# Designing a minibinder against a YchJ-like protein

How can a small helical protein cover a surface where aromatic and aliphatic side chains lie among acids and amides? It must shield the nonpolar groups from water while leaving the polar ones with hydrogen-bond partners. The target posing this problem is a YchJ-like middle NTF2-like domain-containing protein from Cytophagales.

Target sequence, possibly one domain of the protein: MKCPCCSKKTYAECCEPIILQQSAPTALALMRSRYTAYAVGQANYLYQTTHASKRAQQTVDELAQWSTDNTWTKLEIIAVEHGRIHDSHGIVEFKAYFADAKGLEQVLHERSSFLQEEDGWYYVDGVFDPEAIDLTKKVSRNDPCPCGSGKKYKKCCA

Starting 72-residue binder: MRDLLERMIERNPGNPPRYDREFRRLARRYLRNKGTKDGERARRELVRLINRVPRDMRFELMTGRNSVLRSQ

This is the structural model for those sequences.
């Protein structure tokens, strides 16, 4: 069986050992294994690999329900920044494709943040639909600065 | 392919009145004006709002699950 994460490896050679051992060596490997965990219904892995600062915001049951309500169809990696075996943080931008409970195809586009703790990599949070919110390139020099200082952009963060 | 934003709109969990009101207003503008410049503007504002909320709220919007009863 091909791995759900679209690495072109088998599940047994790609994400399964990572999920069973909680052993992702990089942020990208963690991201791929979490997508696979949604696809194969490993909700406890999703809970345990969420960073401690965010873990209490979701239960294993809520993660399991999201996993089982959807049919996971494709993962596309858009960009990776840092997140190598010796880095302390990483960013993975991706598109996760799935069919929802009504059979309608959906895509989640997210730029996700990861931290490496002493015992491994953890998912922290992500920016939903990052392409739509890249509006800093459209801020006029005379507009109020987005930082909230009350100064014009050209006299503050420009 | 239907993007996830429309699913999130359908599953609004009913948050504090000001926040929920802003979400619903932007959602209505977006859906009524899809394919126009005003619809695109509403969509961008809605995405900015979604990114300001806690991650658990974004998850509730995506999943359609909430830990409290939805407002009528």
């Amino acid at each position: 069986m091909k791995c759900p994460c679209c690495s072109k490896k088998t599940y047994a050679e790609c994400c399964e050992p990572i999920i069973l051992q909680q052993s992702a060596p990089t942020a990208l490997a963690l991201m791929r294994s979490r997508y696979t965990a949604y696809a194969v219904g490993q909700a406890n892995y999703l809970y345990q690999t969420t960073h401690a600062s965010k873990r209490a915001q979701q239960t294993v049951d809520e993660l399991a329900q999201w996993s089982t309500d959807n049919t996971w169809t494709k993962l596309e990696i858009i960009a990776v920044e840092h997140g190598r075996i010796h880095d302390s943080h990483g960013i993975v931008e991706f598109k996760a494709y799935f069919a929802d409970a009504k059979g309608l195809e959906q895509v989640l586009h997210e730029r996700s943040s990861f931290l490496q703790e002493e015992d491994g990599w953890y998912y922290v949070d992500g920016v939903f639909d990052p392409e739509a919110i890249d509006l800093t390139k459209k801020v006029s020099r005379n507009d109020p600065c987005p930082c909230g200082s009350g100064k014009k952009y050209k006299k503050c963060c420009a | 392919m239907r993007d996830l934003l429309e699913r999130m709109i359908e599953r609004n969990p009913g948050n504090p009145p000001r926040y929920d009101r802003e979400f619903r207003r932007l959602a209505r503008r977006y859906l009524r004006n899809k394919g126009t410049k005003d619809g695109e503007r509403a969509r961008r504002e809605l995405v900015r709002l979604i990114n300001r909320v806690p991650r658990d709220m974004r998850f509730e919007l995506m999943t359609g699950r909430n830990s409290v009863l939805r407002s009528q």

Every structure and outcome here is a prediction, with no laboratory measurement behind it. Each variant is made from, and compared with, the working design, meaning the best so far. Substituted positions always belong to the binder.

1. Problem: I50 in helix 3 rests on target F128, while R58 in helix 4 forms a salt bridge with target D125 and a hydrogen bond to the target's G126 backbone. What follows from I to M at position 50 and R to K at position 58? Solution: The variant ranks worse, with no reliable placement on the target. Lysine keeps the charge but may not reproduce arginine's hydrogen bonding, and methionine's flexibility could also cost something.

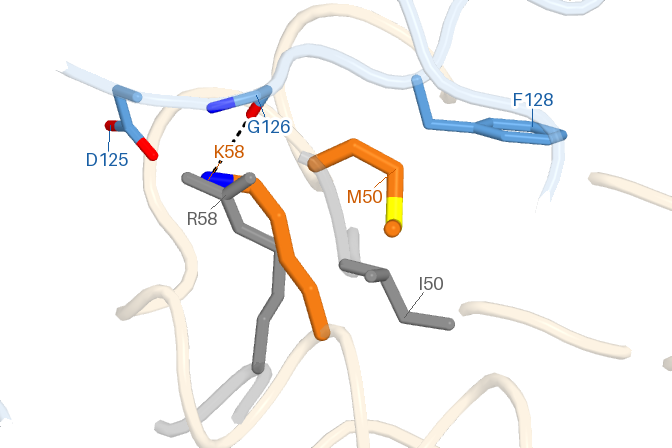
R to K at position 58 and I to M at position 50, with old side chains gray, new ones orange, and target D125, G126 and F128 blue. Here and below, any dashes link polar atoms that lie close in one sampled model; the text goes by what most predictions agree on, which may be fewer bonds.

2. Problem: Consider N to I at position 51 and R to Y at position 55. N51 in helix 3 touches target V127 and F128, hydrogen-bonding to the latter's backbone; R55 in helix 4 hydrogen-bonds to target Q58 and touches target Y123. How does the pair fare? Solution: It is computed to be unfavorable, and its contacts are uncertain. Isoleucine's side chain cannot hydrogen-bond, which may matter, but neither substitution is tested alone.

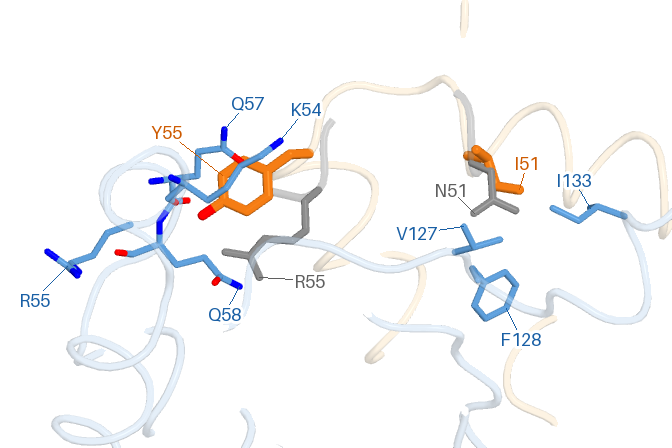
R to Y at position 55 and N to I at position 51, overlaid on the earlier pose near target Q58, V127 and F128.

3. Problem: R7 in helix 1 forms a salt bridge with target D100 and touches target Q106, while binder N51 bonds to the target's F128 backbone. What do R to M at position 7 and N to F at position 51 do? Solution: The design ranks worse and has no dependable pose. Both substitutions remove polar groups that have partners, a plausible cost.

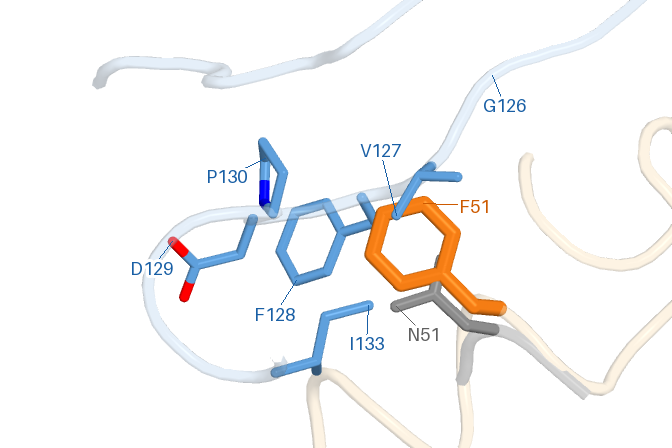
N to F at position 51, overlaid on the earlier pose near target V127, F128 and I133.

4. Problem: This variant has R to Y at position 55 and R to Q at position 65. Binder R55 meets target Q58 and Y123, and the binder's loop residue R65 touches target Q65. Where does it rank? Solution: It ranks better and becomes the working design. Binder Y55 lies against target Q58 and Y123. Binder Q65 touches target E62 and Q65 and hydrogen-bonds to the former's backbone, which may help secure the loop. Y55 also appears in variant 2, so the accompanying substitution seems to matter.

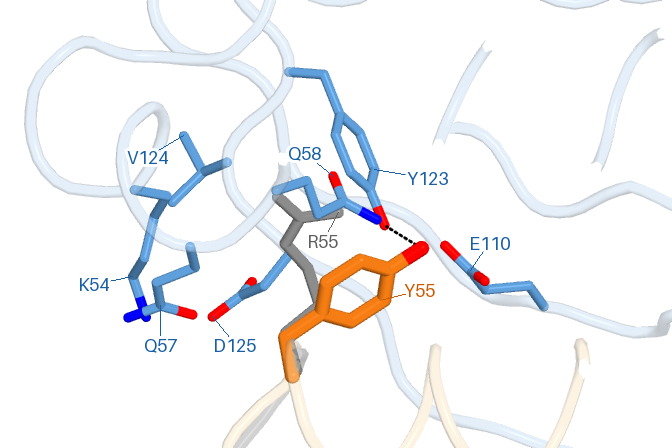
R to Y at position 55, with target Q58, Y123 and D125.

5. Problem: M8 in helix 1 touches target F128, and F59 in helix 4 sits among target Q58, E62, L63 and W66. What comes of M to Y at position 8 and F to L at position 59? Solution: The result ranks far worse, and the binder cannot be placed with confidence. Leucine may underfill the space beside target W66, or the rigid tyrosine may crowd target F128.

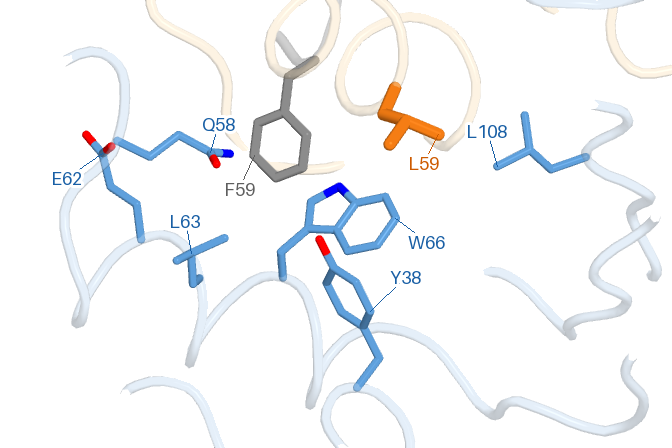
F to L at position 59, with target Q58, E62, L63 and W66.

6. Problem: Take R to E at position 7 and Y to F at position 55. Binder R7 pairs with target D100, touches target Q106 and lies near the like-charged target K102; binder Y55 contacts target Q58 and Y123. What happens? Solution: The pair is computed to be strongly unfavorable, leaving the docking unclear. Glutamate may repel target D100 more than it attracts target K102, although the lost tyrosine hydroxyl could contribute.

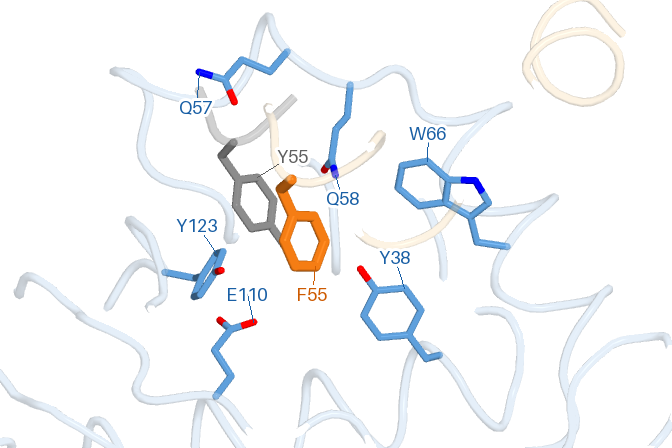
Y to F at position 55, with target Q57, Q58 and Y123.

7. Problem: L4 in helix 1 lies against target L108 and F128, and binder N51 meets target V127 and F128. How do L to V at position 4 and N to L at position 51 compare? Solution: They rank far worse, with no trustworthy interface. Valine may be too short for its nonpolar neighbors, while leucine resembles asparagine in shape but lacks its hydrogen-bonding amide.

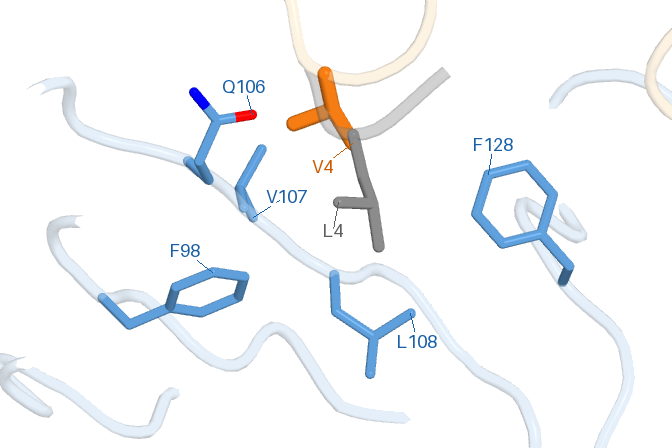
L to V at position 4, overlaid on the earlier pose near target F98, L108 and F128.

8. Problem: Binder I50 touches target F128, whereas the binder's loop residue L69 has no lasting target contact. What is the effect of I to T at position 50 and L to K at position 69? Solution: It is computed to be strongly unfavorable, and the pose is uncertain. Smaller, more polar threonine probably covers the target ring less well, though the lysine may share responsibility.

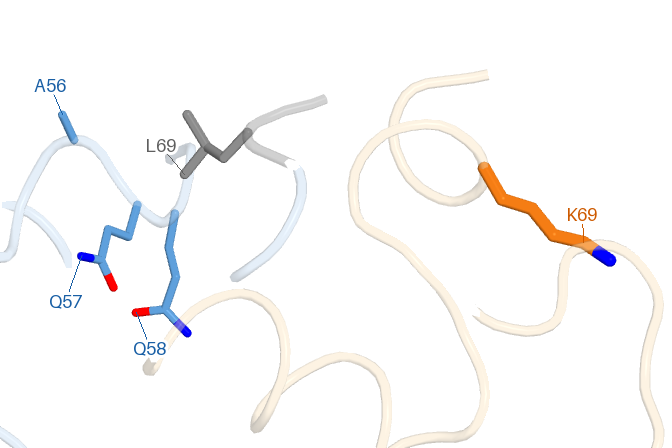
L to K at position 69, overlaid on the earlier pose near target A56, Q57 and Q58.

9. Problem: The substitutions are D to F at position 56 and S to E at position 67. D56 in helix 4 contacts target Q57, and S67 in the following loop only grazes target E62. Which way does the ranking move? Solution: The variant ranks worse, without a clear docking arrangement. Phenylalanine may suit these polar surroundings poorly, and glutamate could repel target E62.

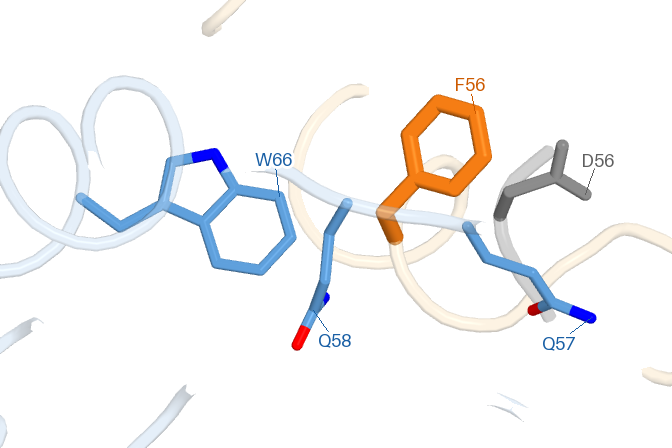
D to F at position 56, with target Q57, Q58 and W66.

10. Problem: R43 in helix 3 forms a salt bridge with target D129, and binder D56 touches target Q57. What about R to N at position 43 with D to H at position 56? Solution: This combination ranks far worse and yields no reliable contacts. Short, neutral asparagine cannot keep the salt bridge, a likely cost that cannot be separated from histidine's effect.

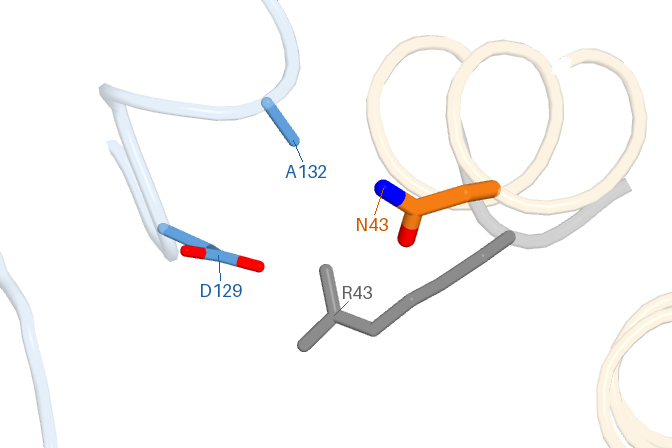
R to N at position 43, overlaid on the earlier pose near target D129 and A132.

11. Problem: Consider L to Y at position 5 and N to G at position 51. L5 in helix 1 just brushes target F128, whose backbone bonds to binder N51. How does the design respond? Solution: The change is computed to be strongly unfavorable, with the binder's placement unresolved. Glycine removes the amide and may loosen helix 3; the bulkier tyrosine may also interfere.

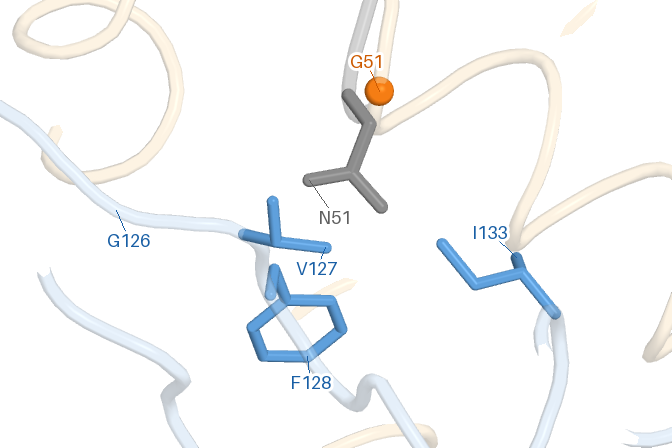
N to G at position 51, overlaid on the earlier pose near target G126, V127 and F128.

12. Problem: Binder N51 bonds to the target's F128 backbone, and M62 in helix 4 touches target L108. What results from N to D at position 51 and M to Q at position 62? Solution: The variant ranks far worse, and no convincing pose emerges. Aspartate introduces a charge and loses the amide's hydrogen-bond donor, while glutamine brings polarity toward a leucine. Either could explain the decline.

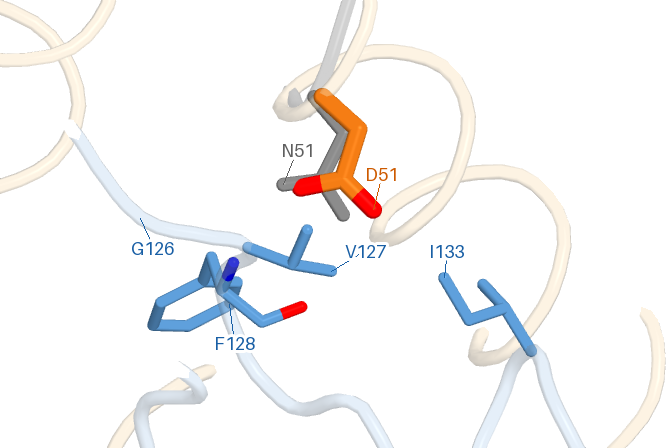
N to D at position 51, overlaid on the earlier pose near target V127, F128 and I133.

13. Problem: R48 in helix 3 touches and hydrogen-bonds to target T136, while binder L69 has no consistent target partner. How do R to L at position 48 and L to T at position 69 fare? Solution: They rank far better, and both enter the working design. Binder L48 rests on target I133, while binder T69 still lacks a steady contact. Elsewhere, binder R7 gains a hydrogen bond to target Q106, and binder M62 meets target W66. Leucine against isoleucine is a plausible nonpolar gain, though threonine may help indirectly.

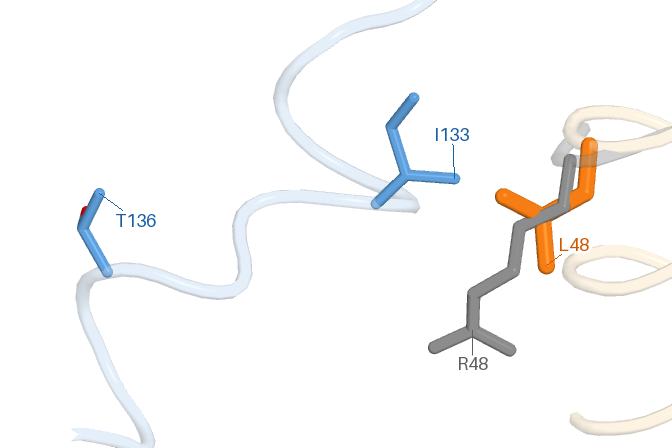
R to L at position 48, with target I133 and T136.

14. Problem: Helix 4 receives D to N at position 56 and E to S at position 60. Binder D56 touches target Q57, and binder E60 makes no regular target contact. What is the outcome? Solution: The pair is computed to be strongly favorable and is carried forward. Binder N56 keeps the contact with target Q57 and adds a hydrogen bond to it involving the backbone, while binder S60 has no steady partner. Binder R2 now touches target Q106, and binder Q65 loses contact with target Q65. The new bond may help, as may removing negative charge near a site bearing several acids.

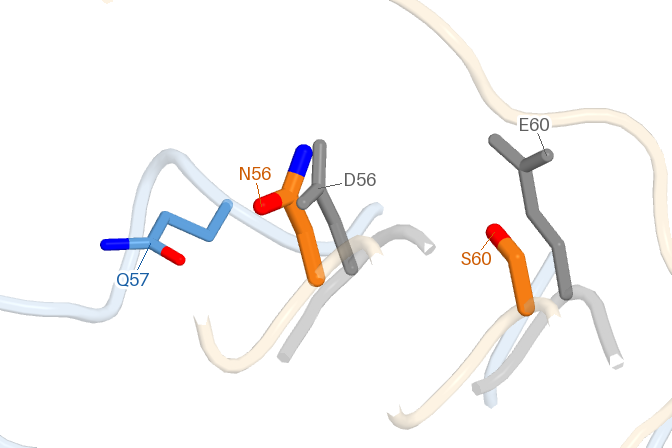
D to N at position 56 and E to S at position 60, with target Q57.

15. Problem: M1 in the binder's opening loop lies against target Y97, E105, Q106 and V107, and binder Y55 contacts target Q58, Y123 and D125. What follows from M to D at position 1 and Y to G at position 55? Solution: The design ranks far worse, and its pose shifts. Binder D1 has no stable contact, and binder G55 makes only a backbone hydrogen bond to target D125. Binder R2 loses its backbone pairing with target E105, and binder R7 trades target W66 and N70 for a salt bridge with target D100. New contacts from binder P54 and N56 to target Q57 and R34, respectively, apparently cannot offset the lost packing.

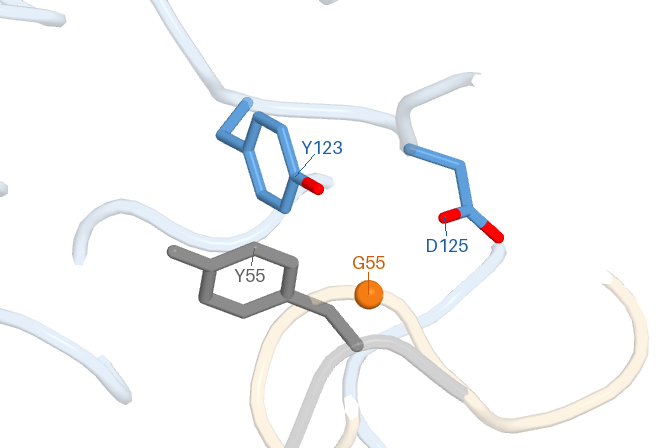
Y to G at position 55, with the old binder overlaid on the new pose near target Y123 and D125.

16. Problem: Binder M62 touches target W66 and L108, while the binder's loop residue S71 has no persistent target contact. Where do M to I at position 62 and S to Q at position 71 leave the design? Solution: It ranks about the same, so the working design stays. Binder I62 keeps those neighbors and adds target F128, while binder Q71 finds no steady partner. Binder R7 leaves target W66 and pairs with target D100, close to the like-charged target K102. Binder R2 and L4 lose contact with target Q106 and F98, respectively. The gains and losses may simply cancel.

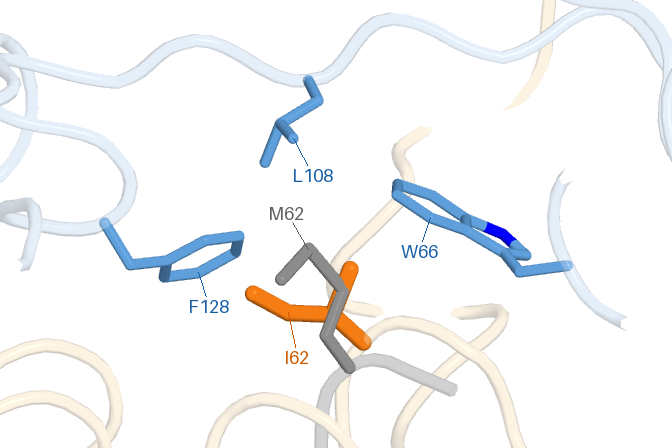
M to I at position 62, with target W66, L108 and F128.

The best design overall is variant 14, which ranks far better than the start and has a confidently predicted interface. It carries L48, Y55, N56, S60, Q65 and T69, accumulated through variants 4, 13 and 14.

Final sequence: MRDLLERMIERNPGNPPRYDREFRRLARRYLRNKGTKDGERARRELVLLINRVPYNMRFSLMTGQNSVTRSQ

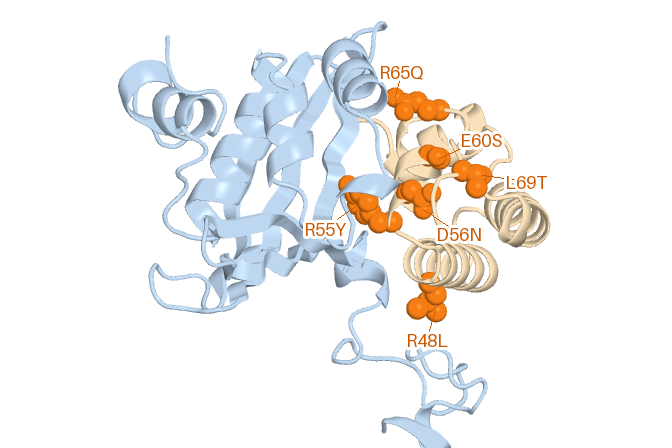
The whole final complex, with the target pale blue, the binder pale orange, and side chains that differ from the start as orange spheres.

What does this target want from a binder? Because substitutions come in pairs, individual preferences remain inferences. The predictions favor broad nonpolar coverage: binder M1 and L4 on the target's strands, M8, V47 and I50 around target F128, and L48 against target I133. They favor aromatic rings at binder positions 55 and 59, beside target Y123 and W66, and a nonpolar side chain at 62, where methionine and isoleucine both appear acceptable.

Around this packing, the predictions favor well-matched polar groups: arginines at binder positions 43 and 58 for target D129 and D125, and at 7 for target N70 and Q106. Neutral amides suit binder positions 51, 56 and 65, where backbone-involving hydrogen bonds reach target F128, Q57 and E62. Every variant replacing binder N51 ranks worse, although each also carries another substitution. The predictions argue against shrinking the main packing residues or making them polar, removing the arginines that face target acids, and adding negative charge near target D100 or E62.